# Antibody variants against a bacterial RNA-binding S4 domain-containing protein

The starting design was an antibody Fv modelled against a bacterial RNA-binding S4 domain-containing protein, sitting across two helical segments and neighbouring loops.

Target: MSNVTAPGSVRVDSWIWAVRVLKTRSAATAASKAGHVRVNDERAKAAQPVRIGDEVRVRTGEGERILIVRRLIVKRVSAPVAAECFEDLTPPPPPREERVLTAVRDRGAGRPTKKDRRDIDRLLGEHPGP

Starting design: VH: EVQLVQSGAEVKKPGSSVKVSCKASGGTFGKYFISWVRQAPGQGLEWMGVILGILGFINYAQKFQGRVTITADESTSTAYMELSSLRSEDTAVYYCARSPEPLARLNPDYWGQGTLVTVSS VL: NFMLTQPHSVSESPGKTVTISCTRSSGSIDEEPVQWYQQRPGSAPTTVIYENNKRPSGVPDRFSGSIDSSSNSASLTISGLKTEDEADYYCQSLGENGTYAVFGGGTKLTVL

This is the structural model for those sequences.
């Protein structure tokens, strides 16, 4: 029986759905077919493979998202977990006066420790160290 | 099998606070989402908030913002929910619930036995 | 965000089949997987369906879940009803980028 390690690539439409750039798998596939998805500065088909380190650009109704792939997940995860799967290079919108954050206001456990980081990396499918 | 054991029933006066604990048997909470959900007598389930300790993530339902504090102690595998400025309508059974998989979606799956908090003058 | 609407109560005879609906008010039911919980009086909820149509170990195959995208709804179907199925049933999905749980209002199932 051959051992299959973590995938070396996943479909771009699956990945942008899994990390919550788009709300449904069919919306992600449609965005790819409509030419709204680029991988490493080239238009990507829905089935285009992405790999760790690739730059993914997705044009959405709220503007363009620019992400570097950090993890190749295949299941849709909650937003704080999704944020660990990419580096977000999207330019921030201009500050809004009196903006009120409704999500993360307090970090009960503080920043992740080095041990926590290793556990996160293992659970999200990044290879353990040598 | 995961088991979540909550602290015992409490009777509180209006204006006070309550802190309910939720301990996981044999395991670490920090990798999982831990939600707090309450249920007033005869009523439905009402989500209050969630913590994912390993990422330092906390989110509260807007209704409870400013009155609820959710924390976790990884060394004892225990989550806490504290509700302040108690009113009679806060009388409910308070549940903790853990997500099914580490670092995935926050959907409640494994539930504690519930803690009845009664607020009366 | 959105609401999940369930009928307040349903009833059916032992041995028959009942279906409990769960309709999402805005956005698509397909955006987040739907869970179903059973709650017997005096007890904590337990999962009977997760990820739209999957059963946890120990849940009988007479419990099934489905999604209807055209009506923007989920359904829990219980066939071969037994008196022990008498309970409250809740659907649940996620909102706010998967950071928020939304419960349906609950359905009281009476088996008579």
């Amino acid at each position: 029986m051959s051992n299959v390690t973590a995938p070396g690539s996943v479909r771009v439409d699956s990945w942008i759905w899994a990390v919550r750039v788009l709300k449904t798998r069919s919306a992600a596939t449609a965005a790819s077919k409509a030419g709204h998805v680029r991988v490493n500065d080239e238009r990507a088909k829905a089935a285009q493979p992405v790999r760790i380190g690739d730059e993914v650009r997705v044009r959405t109704g709220e503007g363009e998202r620019i992400l570097i792939v950090r993890r190749l997940i295949v299941k849709r995860v909650s937003a704080p977990v999704a944020a660990e799967c990419f580096e977000d290079l999207t330019p921030p919108p201009p500050p809004r006066e009196e903006r009120v954050l409704t999500a993360v206001r307090d970090r009960g456990a503080g920043r992740p420790t080095k041990k926590d980081r290793r556990d996160i990396d293992r659970l999200l499918g990044e290879h353990p160290g040598p | 099998e995961v088991q979540l054991v909550q602290s015992g029933a409490e009777v509180k006066k209006p204006g006070s606070s309550v802190k309910v604990s939720c301990k996981a048997s044999g395991g670490t909470f920090g990798k999982y989402f831990i939600s707090w959900v309450r249920q007033a007598p005869g009523q439905g389930l009402e989500w209050m908030g969630v913590i994912l300790g390993i990422l330092g993530f906390i989110n509260y339902a807007q209704k409870f913002q400013g009155r609820v504090t959710i924390t976790a102690d990884e060394s004892t595998s225990t989550a806490y929910m504290e509700l302040s400025s108690l009113r009679s309508e806060d009388t409910a059974v308070y549940y903790c619930a853990r997500s099914p998989e580490p670092l995935a979606r926050l959907n409640p799956d494994y539930w504690g036995q519930g803690t009845l908090v009664t607020v009366s003058s | 965000n959105f609401m999940l609407t369930q009928p307040h109560s349903v009833s059916e005879s032992p041995g028959k089949t009942v279906t409990i609906s769960c309709t999402r008010s805005s956005g698509s039911i397909d955006e987040e997987p739907v869970q179903w919980y059973q709650q017997r009086p005096g007890s904590a909820p337990t999962t009977v369906i997760y990820e739209n149509n999957k059963r946890p170990s120990g849940v009988p195959d007479r419990f099934s879940g489905s999604i209807d995208s055209s009506s923007n709804s989920a359904s829990l179907t219980i066939s071969g009803l037994k008196t022990e199925d008498e309970a409250d049933y809740y659907c649940q999905s996620l909102g706010e980028n998967g950071t928020y749980a939304v419960f349906g209002g609950g359905t009281k199932l009476t088996v008579l």

H: and L: mark the binder's heavy and light chains, target residues have no prefix, and numbering is sequential along each chain. All structures and binding changes came from a model's predictions, not from measurement.

H:F33, H:L55 and H:F57 gathered around target P80 and V81, while H:I54, H:P102 and H:L103 lay along the helix spanning D116 to L124. CDR-H3 and CDR-L3 hydrogen-bonded to S78, and L:E32 formed salt bridges with R20 and R76.

## L:E31G

In the L:E31G variant, the predicted hold on the target was far weaker than at the start. The glutamate in CDR-L1 had rested against K23, a contact glycine has no side chain to make. No reliable pose emerged, so that explanation remained an inference.

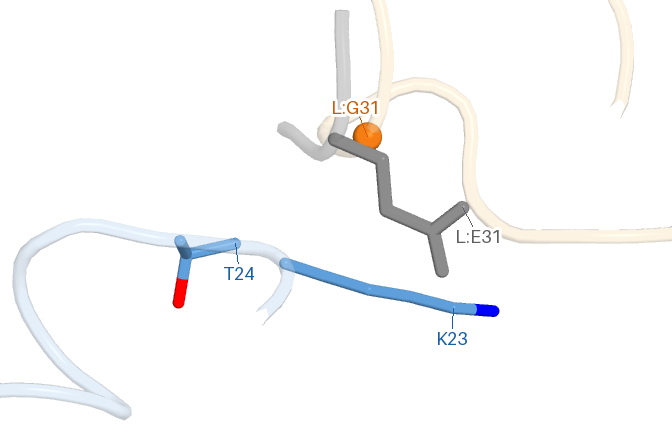
L:E31G near K23 and T24, with the old side chain gray, the new residue orange and target residues blue. Dashes in these pictures mark polar contacts in a single prediction; the text counts only contacts that most of the models share.

## H:L103M and L:E51W

Pairing H:L103M with L:E51W made the modelled hold far looser. H:L103 had nestled among V81, I120, L123 and L124, whereas L:E51 only grazed K75. Flexible methionine may have suited that hydrophobic patch poorly, but the pose was uncertain and the edits' effects could not be separated.

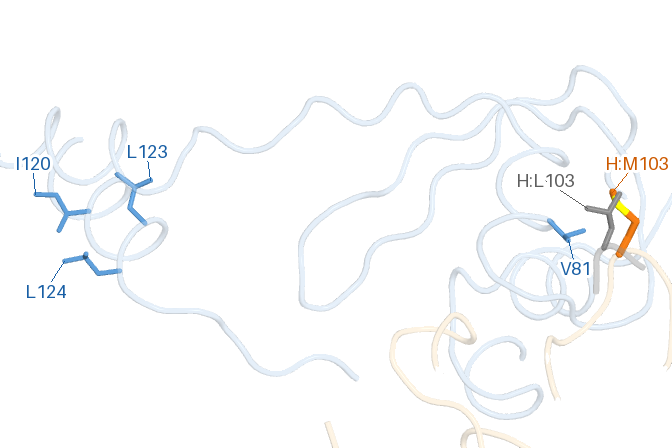
H:L103M with target V81, I120, L123 and L124.

## H:A104G and L:E31D

Carrying H:A104G and L:E31D, the predicted complex appeared less stable than the starting one. H:A104 had shared a backbone hydrogen bond with S78, and L:E31 had touched K23. A floppier loop or a shorter acid might have been responsible, but no dependable pose was available to show which.

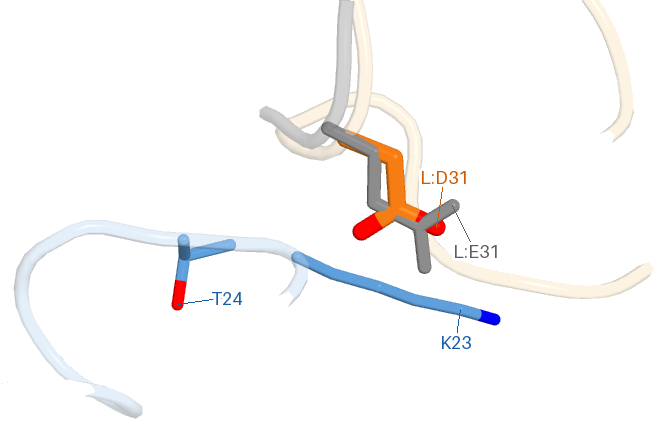
L:E31D with target K23 and T24.

## H:I58T

In the H:I58T variant, the computed hold was essentially unchanged, and the edit was not kept. Isoleucine in CDR-H2 had skimmed V104, D106, R107 and G108. Threonine touched A103, V104 and D106 just as lightly, suggesting a peripheral position.

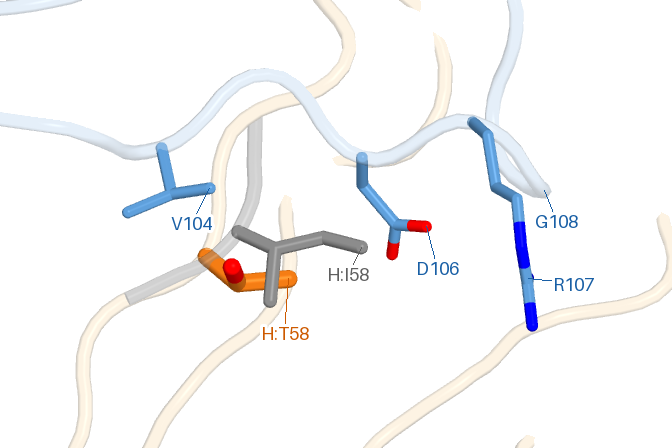
H:I58T with target V104, D106, R107 and G108.

## H:F57M and L:E51Y

Together, H:F57M and L:E51Y left the predicted hold far looser. The H:F57 ring had lain against P80 and V104, and L:E51 had brushed K75. Losing a flat face against proline was a plausible cost, though the variant could not be placed reliably and neither edit was isolated.

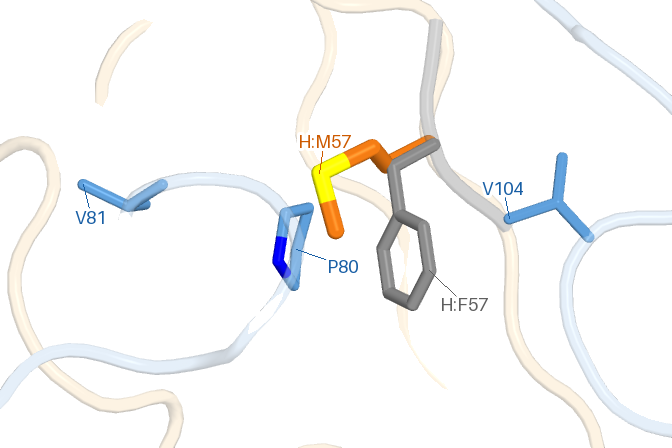
H:F57M with target P80, V81 and V104, the variant laid onto the earlier design's pose.

## H:F33H and L:E51Y

With H:F33H and L:E51Y, the modelled complex appeared far less stable than the starting one. H:F33 in CDR-H1 had covered S78, P80 and V81, a largely nonpolar surface that histidine may suit less well. The pose was unresolved, and L:E51Y could also have contributed.

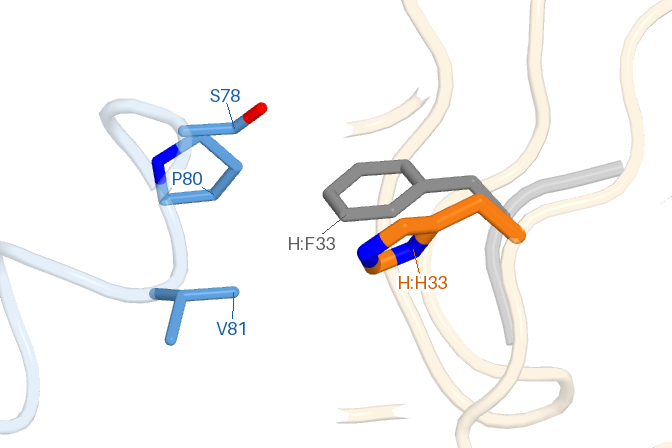
H:F33H with target S78, P80 and V81, the variant laid onto the earlier design's pose.

## H:G53L and H:R105N

In the variant with H:G53L and H:R105N, the predicted hold was far stronger, and both edits were carried forward. Arginine had contacted R76 and V77 and hydrogen-bonded to the R76 backbone. Asparagine kept that bond and the V77 contact while adding hydrogen bonds to S78, and L:N97 settled against A79.

A short, neutral amide may have fitted this positively charged stretch better than arginine. H:53 made no steady target contact before or after, but leucine could have shaped CDR-H2, so the credit belonged to the pair.

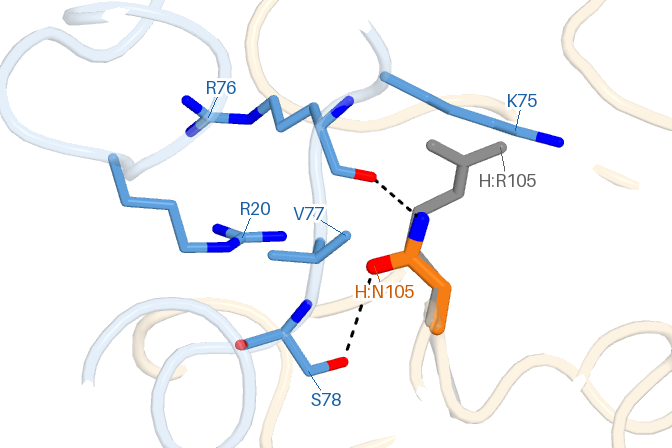
H:R105N with target R20, K75, R76, V77 and S78.

## L:E51W

L:E51W alone left the computed hold about level with the best design so far, and was not kept. The CDR-L2 glutamate had by then formed a salt bridge with K75, while tryptophan leaned on W17 instead. One interaction may have offset the other.

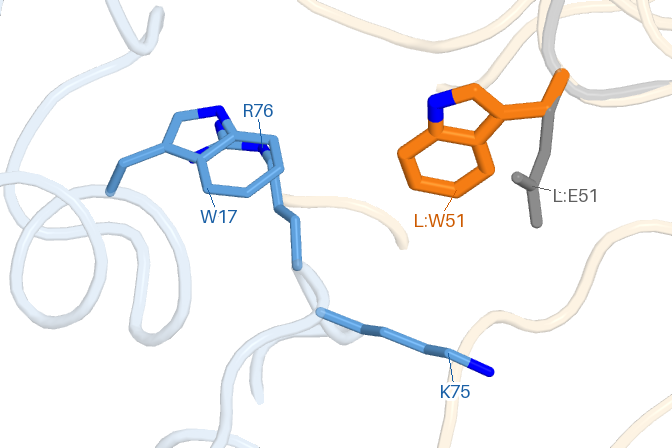
L:E51W with target W17, K75 and R76.

## H:D109A

Carrying H:D109A, the predicted complex appeared more stable, and the edit was kept. Neither residue at this CDR-H3 position steadily touched the target, but the pose shifted. L:E31 gained a backbone hydrogen bond to R76, H:L103 left V81, and H:N105 lost its R76 bond and V77 contact. These changes did not readily explain the gain.

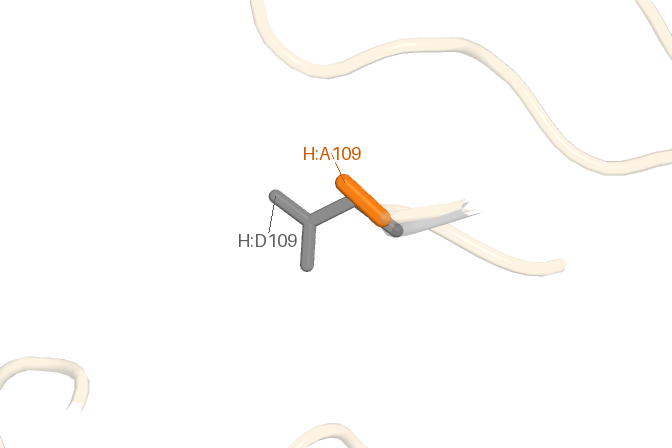
H:D109A, the old binder laid onto the new pose, with no target residue close enough to draw.

## H:F57S

In the H:F57S variant, the modelled hold was far weaker. Serine still reached P80 in a shifted pose, but its small polar side chain probably could not replace a broad aromatic face against the proline ring.

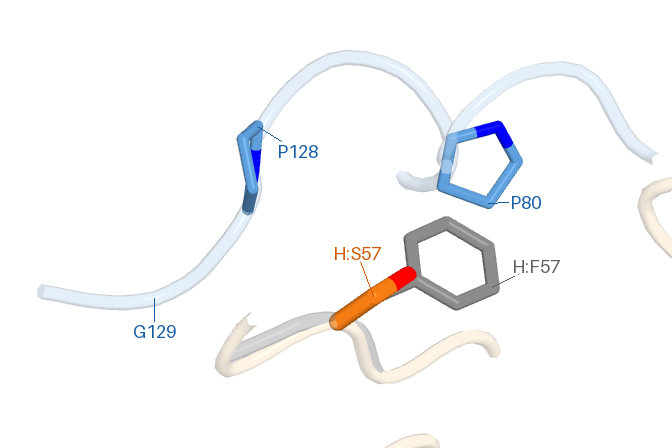
H:F57S with target P80, P128 and G129, the old binder laid onto the new pose.

## H:L106P

H:L106P tightened the predicted hold and was carried forward. Leucine's backbone had hydrogen-bonded to S78, which proline, lacking an amide hydrogen, only brushed. As the pose shifted, H:K31 gained packing and a salt bridge with D119, while also approaching the like-charged R122.

H:F33 lost P80, and the backbone bonds from L:E31 to R76 and L:N97 to R20 disappeared. Proline may have stiffened CDR-H3 in a shape that outweighed those losses.

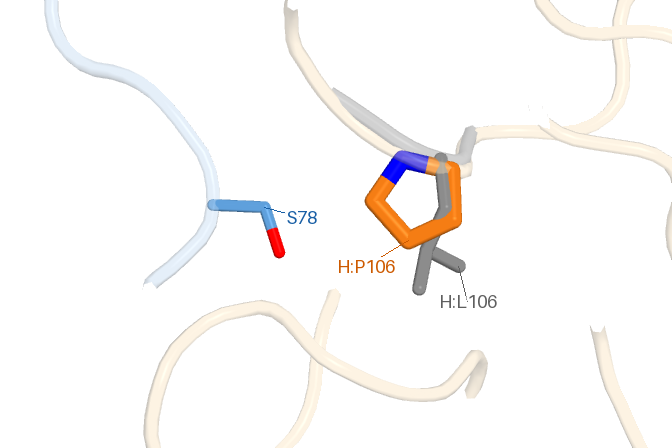
H:L106P with target S78, the old binder laid onto the new pose.

## H:E101L

With H:E101L, the computed complex appeared far less stable than the best design so far. This CDR-H3 glutamate, originally paired with K75, by then only grazed M1. Leucine lay against K75. Removing an acid near that lysine may have hurt, although the contacts did not account for so large a drop.

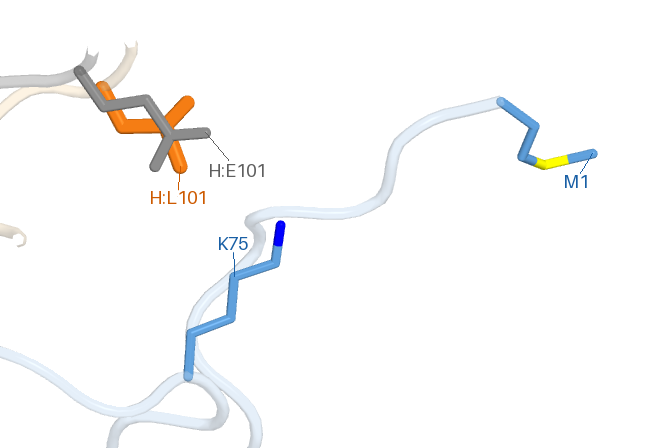
H:E101L with target M1 and K75.

## H:P102Y

In the H:P102Y variant, the predicted hold was weaker. Proline had rested on L123, whereas tyrosine found no steady partner. H:K31 lost D119 and H:L103 lost I120, suggesting that the larger residue unsettled the fit along the helix.

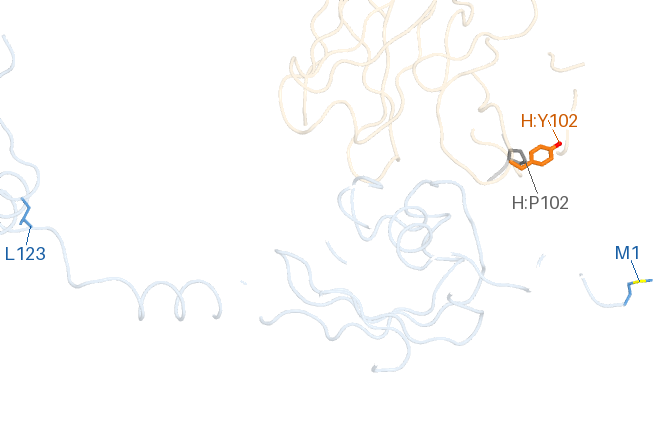
H:P102Y with target M1 and L123.

## H:L52F

H:L52F loosened the modelled hold. Leucine in CDR-H2 had scarcely reached V81, while phenylalanine pressed against it. However, H:L55 moved from V81 to P80 and H:K31 lost D119, so the added bulk may have displaced useful neighbours.

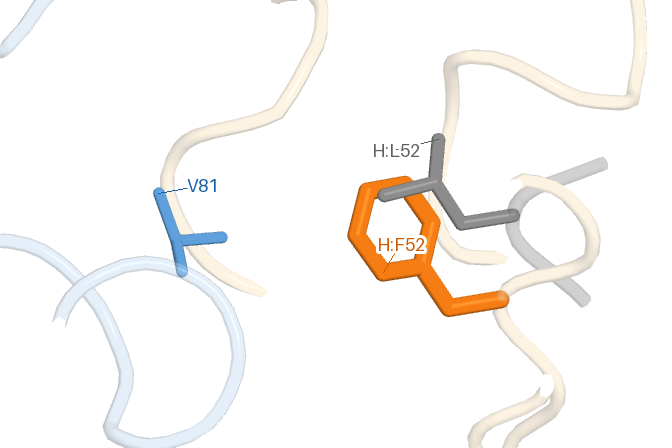
H:L52F with target V81.

## H:A104G

Carrying H:A104G alone, the predicted complex appeared about as stable as the best design so far, and alanine stayed. Glycine preserved the backbone bond with S78, and H:N105 gained a hydrogen bond to R20. The backbone seemed to matter more here than the methyl group.

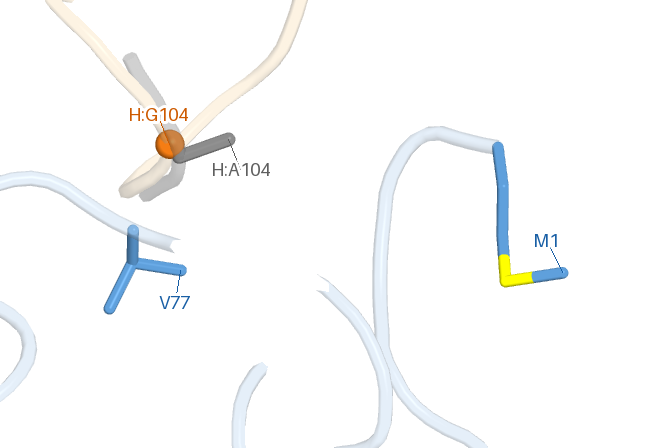
H:A104G with target M1 and V77.

## H:P102V and L:E96L

In the variant with H:P102V and L:E96L, the computed hold was far weaker. Valine met target H127 instead of L123, while L:96 had no steady contact either way. L:N97 regained its bond to R20, but H:K31 lost D119 and H:I54 lost D116. A poorer fit along the helix was plausible, though neither edit could be singled out.

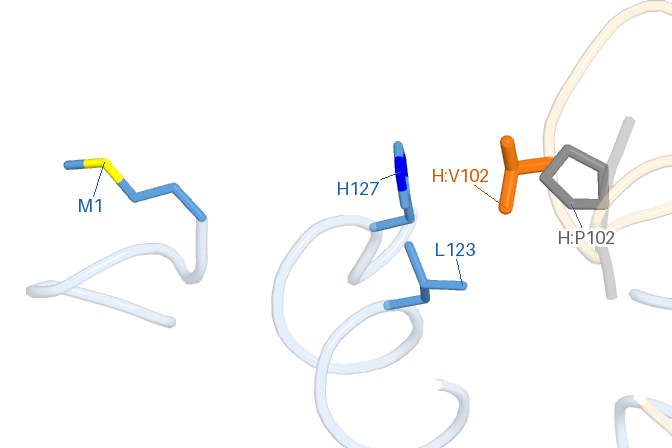
H:P102V with target M1, L123 and H127.

## H:F57G

H:F57G made the predicted hold far looser. Phenylalanine had covered P80, and glycine made no lasting target contact. As with serine, the missing ring was the likely cause.

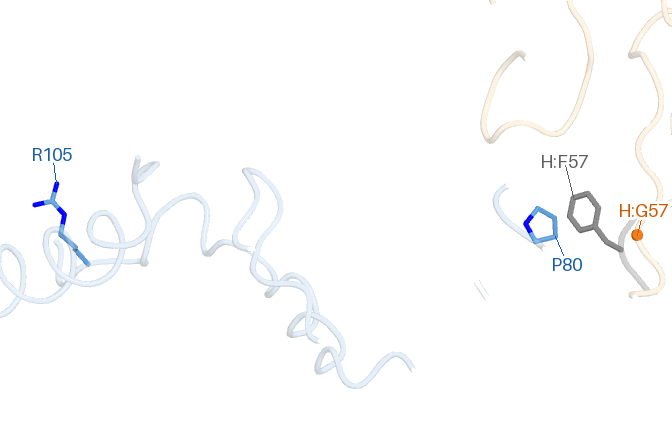
H:F57G with target P80 and R105.

## The final design

The best design overall carried H:G53L, H:R105N, H:L106P and H:D109A. Its predicted binding was far better than the start's, and its interface was modelled with confidence.

Final design: VH: EVQLVQSGAEVKKPGSSVKVSCKASGGTFGKYFISWVRQAPGQGLEWMGVILLILGFINYAQKFQGRVTITADESTSTAYMELSSLRSEDTAVYYCARSPEPLANPNPAYWGQGTLVTVSS VL: NFMLTQPHSVSESPGKTVTISCTRSSGSIDEEPVQWYQQRPGSAPTTVIYENNKRPSGVPDRFSGSIDSSSNSASLTISGLKTEDEADYYCQSLGENGTYAVFGGGTKLTVL

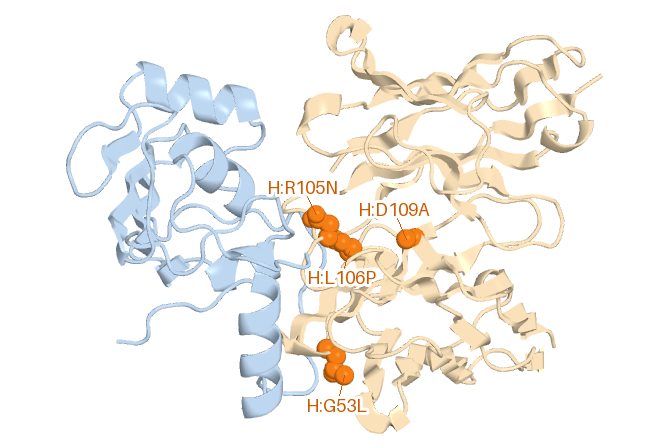
The whole final complex, with the target pale blue, the binder pale orange and side chains that differ from the start as orange spheres.

## What this target wants from a binder

The predictions favored hydrophobic cover over P80, V81 and the helix face bearing I120, L123 and L124. An aromatic ring at H:57 had the clearest support, and proline at H:102 outperformed tyrosine. H:F33, H:I54, H:L55 and H:L103 completed this surface, though none was edited alone.

Along R76 to A79, the favored design used hydrogen bonds from a small amide at H:105 and the backbones of H:A104, L:N97 and L:G98. Charges flanked this core, with L:E32 meeting R20 and R76, and H:K31 meeting D119. The predictions also favored glutamate at L:31 and H:101, proline at H:106 and alanine at H:109, although the last three made little or no direct contact.

They argued against shrinking H:57, adding aromatic bulk at H:52 or H:102, and stripping the acids from L:31 or H:101. H:I58T, L:E51W and H:A104G were each tolerated alone but brought no predicted gain.